The target is a toxin of the RelE/ParE family from Levilactobacillus parabrevis, and the sequence here may be one domain of it. Toxins of this family belong to type II toxin-antitoxin systems, where a partner antitoxin normally holds them in check.

Target sequence: MEFQYYDWEEFKRFLNSLPNKDATELTELIFKIQKVGFSFSAKQQWIKKLSQNLYEIRSRRANNIQRVVYFHVENHIFVISHGFTKKTNKIPLHEINKAKRRKVIYLTRKDLHND

The site centers on a helical face of the target. W8, L15 and F31 offer greasy surface, N16 and N20 offer polar groups, and E9, K12, E28 and K35 add charges of both signs. The loop residue D7 and the C-terminal tail, including L112 and D115, lie at the edge.

The binder is an antibody Fv. Its light chain covers much of the helical face, with Y30 and Y50 among its main contacts, while its heavy chain reaches W8, E9, D7 and the tail. Residues are numbered sequentially along each chain, not by an antibody scheme.

Starting heavy-chain and light-chain sequences: VH: EVQLQQSGPELVKPGASVKMSCKASGYSFTGYHMHWVKQKPGQGLEWIGYIRPYNGDTKYNEKFKGKATLTSDKSSSTAYMELSSLTSEDSAVYYCARSPHFDYWGQGTLVTVSA VL: DIVMTQSPATLSVTPGDRVSLSCRASQSVYMLLHWYRQKSHESPRLLIKYADTLQSGIPSRFSGSGSGSDFTLSINSVEPEDVGVYYCQNNAFDPETFGSGTKLEIK

Backbone model:
């Protein structure tokens, strides 16, 4: 797996808004998923399917409320839509809708986004 | 094969301006930020800023605001940097490099500011 | 600005030695740290991305470790071609500052 970012500067701002420990753990997890691949990561419960071609990365650490949403593009390439802080037991609908809009935009007009 | 080809060396006088180029090939030019890095002779690397070719957005190290101007031309897959009001402190090699982890660098453009 | 402090400034070694180069950030950069080698009269070359991920085409004798504010580049068995200056780079905060470098020399 190789993760690209819909908006790298936005993603950096999200990381910089978090407690240092949470940001470190989240980045460790993202790069570990890239190394070990989808099947192993799913068995570890590091990733969860949200809907058709929309997935969530979540930490195994208790009390980590940070989440990342991504989608598959082609071959081994996946795109991270964004990260957010989960304030309740379920993902807010607006975060899911944000990721769905970015997926449509990305898959139909790739030259507008990438990094 | 990804390549970043920079323009040749420049010998210029104090107070003048110089504009150098970085032509990209072998990848989607609008899909990556282009960063610029300064290296004075025998010294380390200093980040100048980046341009996002698909929309022209730039970000500068505060130290280089007013000194460096970053532009790009999507039709020729070329990024540009202009240095203004040149002084001897601007004598350096200038590199372009593609984001986010600078996997490819140009060969460098030597700028020599001489009275 | 984040200060990236590299040590030692110069390291003189014999081929085959195991070496470790240190990079410390003035605040946490998470895993967003990269390592480069610059040979004389050449552009920098990416060795390790995101603290611990070996770049494609880089020999397996290179490895990276650390997270947060303390990072290490290791060369398991130094070869003569490894001579050059090694830089770490903060990728978490703008400006994306580089360390001052560690010069690796062969005795």
């Amino acid at each position: 797996m190789e993760f690209q970012y819909y908006d790298w500067e936005e993603f950096k701002r999200f990381l910089n808004s978090l407690p240092n420990k949470d940001a470190t753990e989240l980045t460790e997890l993202i790069f570990k998923i890239q190394k070990v691949g989808f099947s192993f990561s799913a068995k570890q419960q590091w990733i969860k399917k949200l809907s058709q071609n929309l997935y969530e990365i979540r930490s195994r650490r208790a009390n980590n409320i940070q989440r990342v949403v991504y989608f598959h593009v082609e071959n081994h390439i996946f795109v991270i839509s964004h990260g957010f802080t989960k304030k309740t037991n379920k993902i807010p609908l607006h975060e899911i809708n944000k990721a769905k809009r970015r997926k449509v935009i990305y898959l139909t007009r790739k030259d507008l986004h990438n990094d | 094969e990804v390549q970043l080809q920079q323009s040749g060396p420049e010998l210029v006088k104090p107070g003048a301006s110089v504009k150098m180029s970085c032509k990209a090939s072998g990848y989607s030019f609008t899909g990556y930020h282009m960063h610029w890095v300064k290296q004075k002779p025998g010294q380390g690397l200093e980040w100048i800023g980046y341009i996002r070719p698909y929309n022209g957005d730039t970000k500068y190290n505060e130290k280089f605001k007013g000194k460096a101007t970053l532009t790009s031309d999507k039709s020729s897959s070329t990024a540009y940097m202009e240095l203004s009001s040149l002084t001897s402190e601007d004598s350096a090699v200038y590199y372009c490099a593609r984001s986010p982890h600078f996997d490819y660098w140009g060969q460098g453009t030597l700028v020599t500011v001489s009275a | 600005d984040i200060v990236m402090t590299q040590s030692p400034a110069t390291l003189s070694v014999t081929p085959g030695d195991r070496v470790s180069l240190s990079c410390r950030a003035s605040q946490s950069v998470y895993m967003l740290l990269h390592w480069y080698r610059q040979k004389s009269h050449e552009s920098p070359r990416l060795l390790i991305k995101y603290a611990d991920t070996l770049q494609s085409g880089i020999p397996s004798r290179f490895s990276g470790s650390g997270s947060g504010s303390d990072f290490t580049l290791s060369i398991n068995s130094v070869e003569p071609e490894d001579v050059g200056v090694y830089y770490c780079q903060n990728n978490a905060f703008d400006p994306e500052t580089f360390g001052s470098g560690t010069k690796l020399e062969i005795k």

All structures and binding effects described here are computed, not measured. Each mutant is compared with the baseline, the best design so far, and replaces it only if predicted to be better.

## Light-chain Y30I

The light-chain mutation Y30I, in CDR-L1, is predicted to destabilize the complex by a large margin, so the baseline stays. In the baseline, Y30 packs against target L15, A23 and T27 and hydrogen-bonds to N16. The mutant has no reliable modelled pose, so its new contacts cannot be read. Isoleucine is greasy but has no polar group to replace the hydrogen bond, which probably contributes.

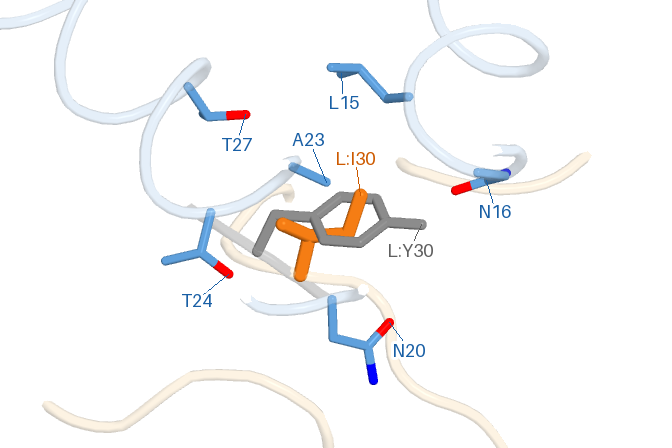
Light-chain Y30I, old side chain gray and new one orange, near target L15, N16, N20, A23, T24 and T27 in blue. Here and below, any dashes link polar atoms that lie close in one sampled model; a bond that most other predictions lack is treated as absent in the text.

## Light-chain Y50L

For light-chain Y50L, in CDR-L2, predicted affinity is far lower, and the baseline is kept. Y50 packs on target F31 in the baseline; with leucine, the model finds no dependable arrangement. Leucine is hydrophobic but smaller and not aromatic, so a likely reason is a poorer match to the phenylalanine.

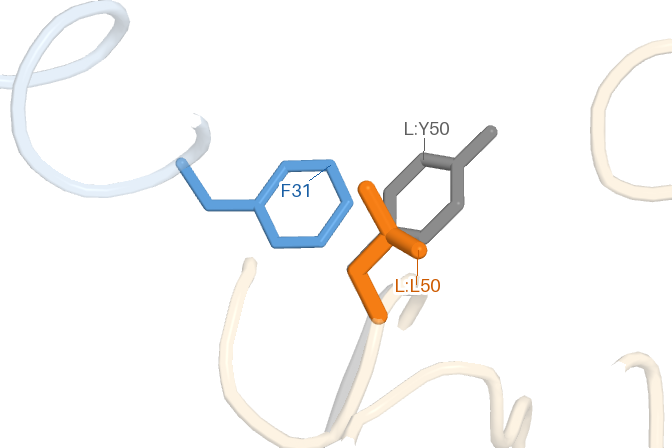
Light-chain Y50L laid onto the earlier design's pose, beside target F31.

## Light-chain Y30S

Light-chain Y30S is predicted to destabilize the complex strongly, and the baseline does not change. Serine keeps a hydroxyl group but loses the aromatic bulk that rests against target L15, A23 and T27. That loss plausibly matters, although the interface again cannot be modelled with confidence.

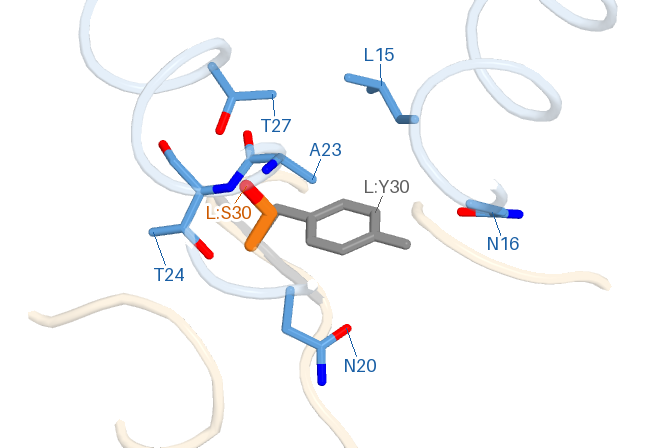
Light-chain Y30S laid onto the earlier design's pose, near target L15, N16, N20, A23, T24 and T27.

## Heavy-chain Y50D

Heavy-chain Y50D, in CDR-H2, leaves predicted affinity about the same, so it is not carried forward. The original tyrosine packs on target E9 and hydrogen-bonds to it, whereas aspartate brings a second negative charge close by. Heavy-chain K59 gains a salt bridge with E9 in the mutant, which may offset the repulsion, though K59 also sits near the like-charged K12.

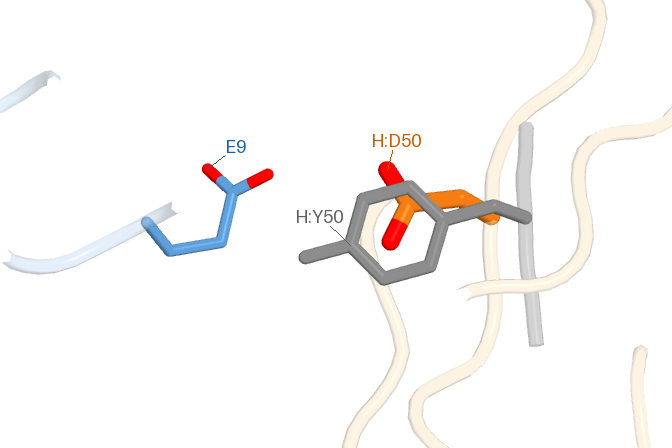
Heavy-chain Y50D beside target E9.

## Light-chain Y30R

Light-chain Y30R carries a heavy predicted loss of affinity, and the baseline remains. Arginine is large and polar, but it lacks the aromatic ring of tyrosine and adds a positive charge. Either difference could disturb the contacts with L15, A23, T27 and N16, but without a trustworthy pose the model cannot show which matters.

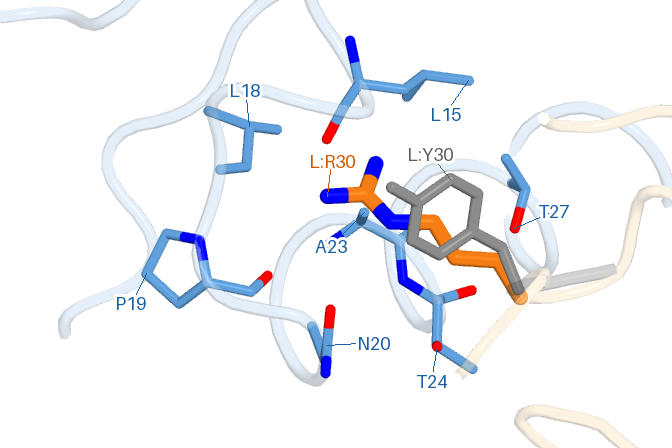
Light-chain Y30R laid onto the earlier design's pose, near target L15, L18, P19, N20, A23, T24 and T27.

## Heavy-chain Y54G + light-chain S28Y

Together, heavy-chain Y54G in CDR-H2 and light-chain S28Y in CDR-L1 are predicted to leave stability roughly unchanged; the baseline stands. Glycine gives up the packing of Y54 on target L112 and makes no lasting contact of its own. Light-chain Y28 still packs on N20, as S28 does. The pair does not show whether two small effects cancel or neither position matters much.

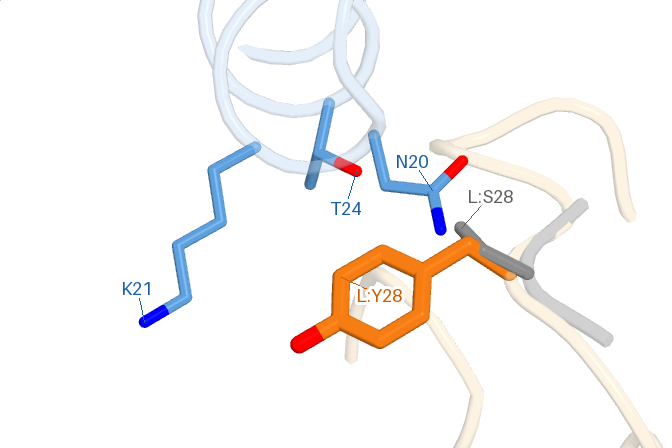
Light-chain S28Y near target N20, K21 and T24.

## Heavy-chain G31M

Heavy-chain G31M, in CDR-H1, is predicted to stabilize the complex by a large margin and becomes the new baseline. G31 offers only a backbone-to-backbone hydrogen bond with target D115. That bond disappears, and M31 instead packs on Y6 and Y106. The likely gain is hydrophobic contact where glycine has no side chain. Nearby, heavy-chain Y32 picks up a hydrogen bond to Q4.

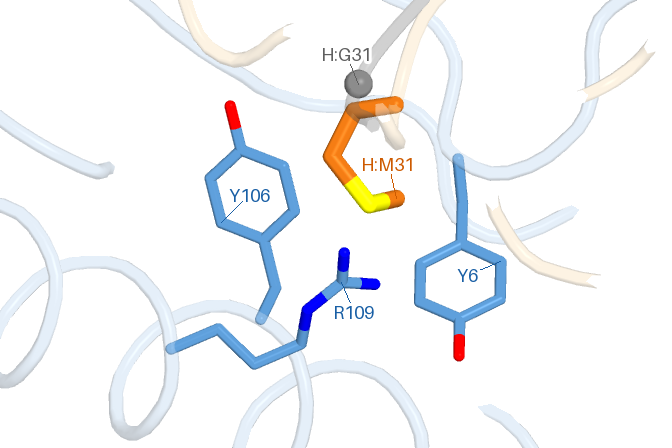
Heavy-chain G31M, with the old binder laid onto the new pose, near target Y6, Y106 and R109.

## Heavy-chain Y32H + heavy-chain P100Y

With heavy-chain Y32H in CDR-H1 and P100Y in CDR-H3, predicted affinity is higher, and this mutant is the next baseline. H32 keeps only marginal contact with target E2 and Q4, losing the tyrosine's hydrogen bond to Q4. Y100 gains far more: it packs on Q4, Y5 and W8, and hydrogen-bonds to Q4 and to the backbone of Y5. Its larger, aromatic and polar side chain plausibly helps, but the binder also shifts its pose, and the two mutations are not tested apart.

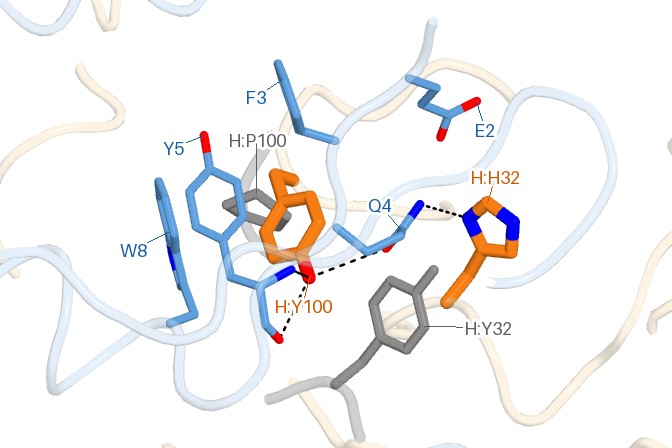
Heavy-chain P100Y and Y32H near target E2, F3, Q4, Y5 and W8.

## Light-chain Y50H + light-chain N91K

The light-chain pair Y50H, in CDR-L2, and N91K, in CDR-L3, is predicted to destabilize the complex, so the baseline holds. H50 still packs on target F31, and K91 touches W8 and K12 as lightly as N91 does. Elsewhere, heavy-chain M31 loses its packing on I77 and K110, which may account for part of the drop. Which mutation is responsible remains open.

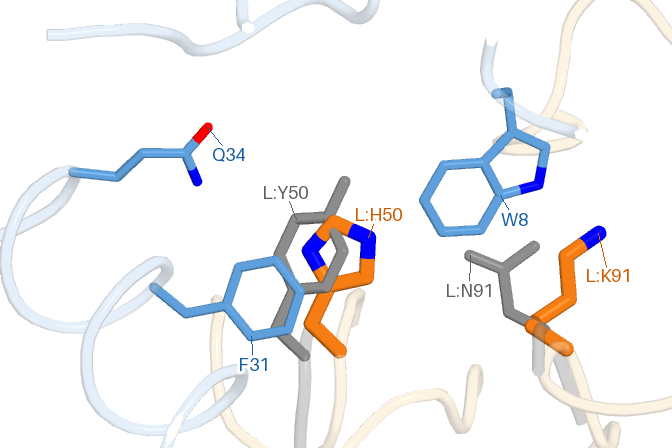
Light-chain Y50H and N91K near target W8, F31 and Q34.

## Light-chain Y50M

Light-chain Y50M comes out with far lower predicted affinity, and the baseline is unchanged. Methionine still packs on target F31, so the listed contacts do not explain the size of the loss. The missing aromatic ring is one possible reason.

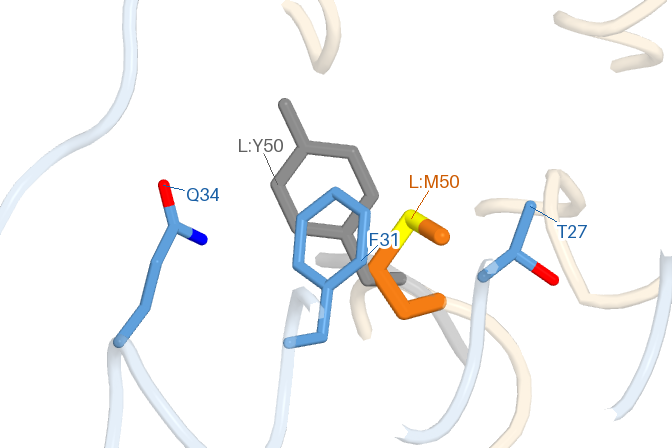
Light-chain Y50M near target T27, F31 and Q34.

## Light-chain D94L

Light-chain D94L, in CDR-L3, is predicted to be strongly destabilizing; the baseline stays in place. D94 forms a salt bridge with target K12, despite sitting near the like-charged E9. Leucine has no charge to offer K12, a plausible cause of the loss, but the mutant's own pose is too uncertain to interpret.

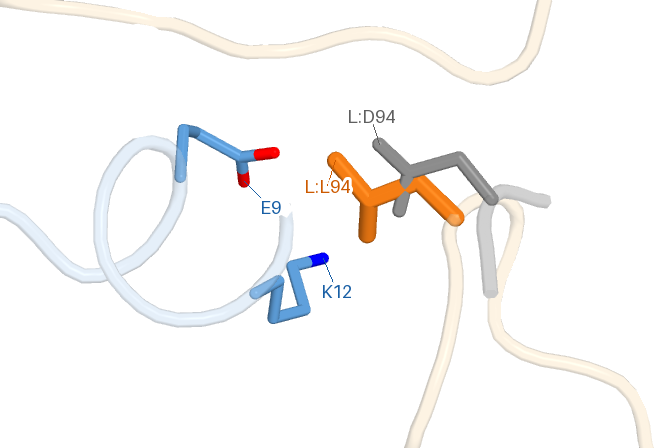
Light-chain D94L laid onto the earlier design's pose, near target E9 and K12.

## Light-chain L32M

Light-chain L32M, in CDR-L1, is predicted to stabilize the complex, and the baseline now includes it. L32 packs on target W8 and F31; M32 keeps both contacts and adds L15 and T27. Methionine's longer, flexible hydrophobic side chain probably suits this greasy patch. The gain comes even though heavy-chain M31 no longer packs on K110.

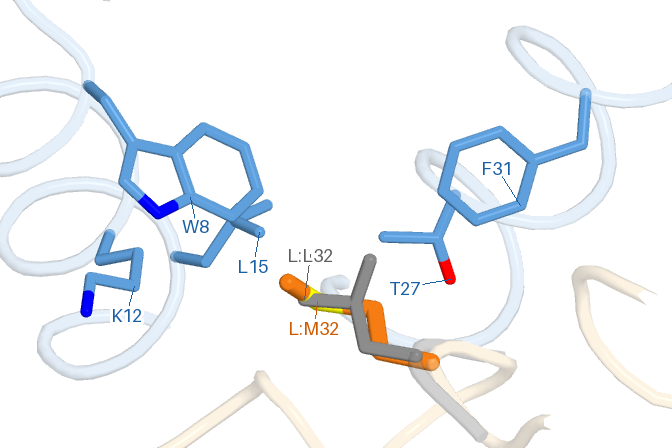
Light-chain L32M near target W8, K12, L15, T27 and F31.

## Heavy-chain K59Y + light-chain D52Q

Combining heavy-chain K59Y and light-chain D52Q, both in second CDRs, makes predicted affinity far lower, so the baseline is retained. Y59 still packs on target E9 but cannot keep the salt bridge K59 makes there. D52 only grazes K35, and Q52 makes no stable contact. Losing the charge pairing with E9 is a plausible factor, but the two mutations cannot be separated.

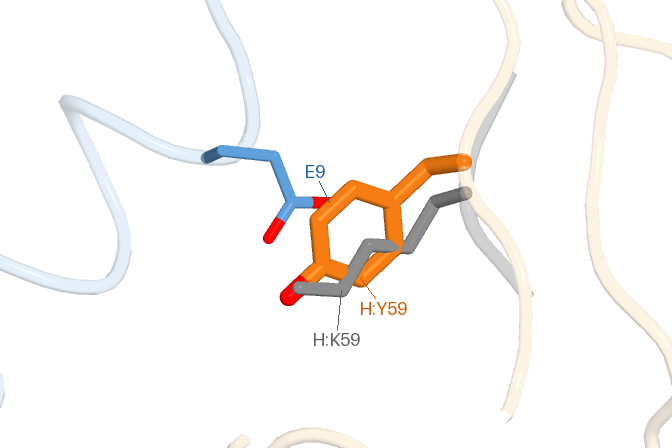
Heavy-chain K59Y beside target E9.

## Light-chain F93G

Light-chain F93G, in CDR-L3, has little predicted effect, and the baseline is kept. The packing of F93 on target N16 gives way to a faint contact between G93 and K12. Light-chain D94 also loses its salt bridge with K12, while M32 gains packing on that lysine, which may compensate.

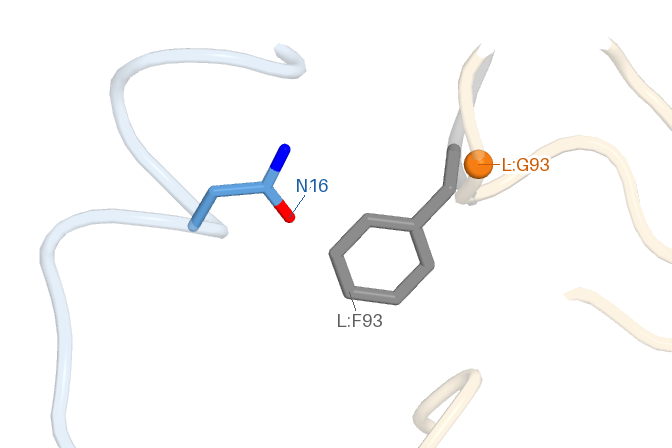
Light-chain F93G beside target N16.

## Light-chain Y50M again

On the current baseline, light-chain Y50M is again predicted to destabilize the complex severely, and it is not adopted. M50 still packs on target F31. As before, that contact alone does not explain the result, and loss of the aromatic ring remains a possible reason.

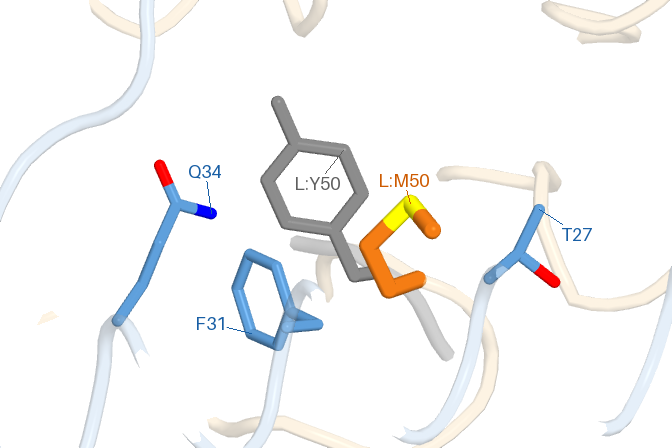
Light-chain Y50M on the later baseline, near target T27, F31 and Q34.

## Heavy-chain T30I + heavy-chain Y54L

Heavy-chain T30I, in CDR-H1, with Y54L, in CDR-H2, gives about the same predicted affinity; the baseline does not move. I30 gains packing on target K110 and H113, where T30 has no stable contact. L54 keeps the packing of Y54 on Y106 and R109 but loses its backbone hydrogen bond to R109. These changes may balance out.

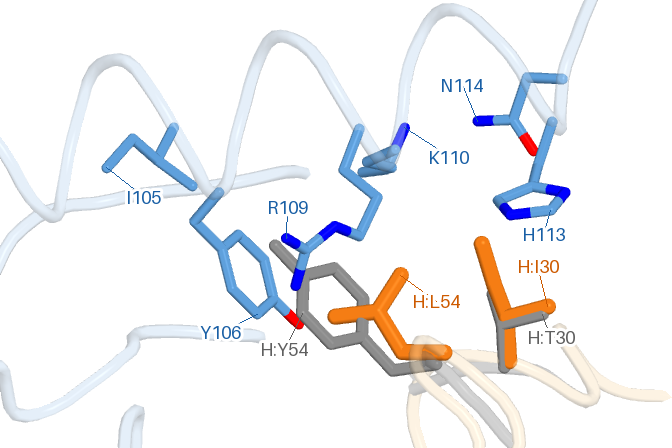
Heavy-chain Y54L and T30I near target I105, Y106, R109, K110, H113 and N114.

## Heavy-chain S28N

Heavy-chain S28N, in CDR-H1, is predicted to be nearly neutral, so the baseline stays as it is. S28 makes no steady contact, while N28 forms a hydrogen bond to target N114. One added polar contact near the end of the chain apparently brings little.

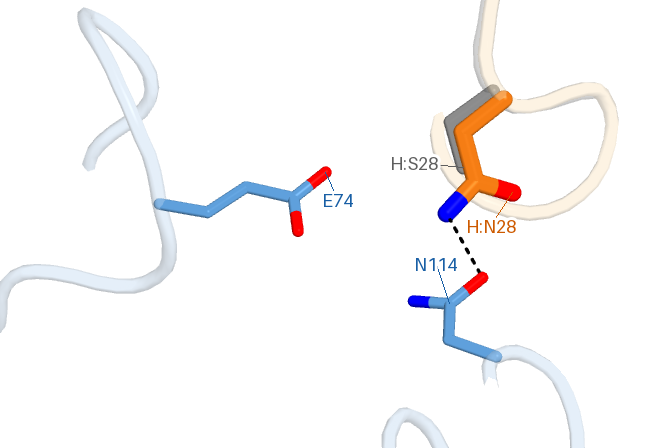
Heavy-chain S28N near target E74 and N114.

## The final design

The best design is the L32M mutant, which combines heavy-chain G31M, Y32H and P100Y with light-chain L32M. Its predicted affinity is far higher than that of the starting design, and its interface is modelled with confidence.

Final heavy-chain and light-chain sequences: VH: EVQLQQSGPELVKPGASVKMSCKASGYSFTMHHMHWVKQKPGQGLEWIGYIRPYNGDTKYNEKFKGKATLTSDKSSSTAYMELSSLTSEDSAVYYCARSYHFDYWGQGTLVTVSA VL: DIVMTQSPATLSVTPGDRVSLSCRASQSVYMMLHWYRQKSHESPRLLIKYADTLQSGIPSRFSGSGSGSDFTLSINSVEPEDVGVYYCQNNAFDPETFGSGTKLEIK

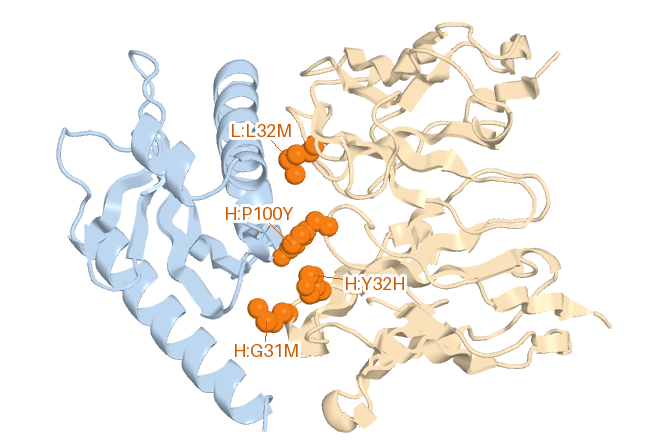
The whole final complex, with the target in pale blue, the binder in pale orange, and the side chains that differ from the start as orange spheres.

## What this target wants from a binder

The predictions favor a light chain that keeps tyrosine at positions 30 and 50. At 30, greasy, small polar and charged replacements all fare far worse, which suggests that ring and polar group matter together. At 50, leucine and methionine both fail badly beside F31, so hydrophobicity alone seems insufficient; histidine is tested only alongside N91K, and that pair also loses. Light-chain position 32 favors a flexible hydrophobic side chain against W8, L15, T27 and F31.

On the heavy chain, a hydrophobic side chain at position 31 is favored over glycine. Tyrosine at 100 looks useful against Q4, Y5 and W8, although its gain is never separated from Y32H.

Charge calls for care. Light-chain D94 is best not replaced with leucine, though F93G shows that its salt bridge with K12 can vanish from the model without a clear penalty. Keeping heavy-chain K59 opposite E9 is sensible, but the evidence comes from a double mutant. Heavy-chain positions 28 and 50 and light-chain position 93 appear tolerant of the single changes tried, and heavy-chain 54 tolerates change within two neutral pairs.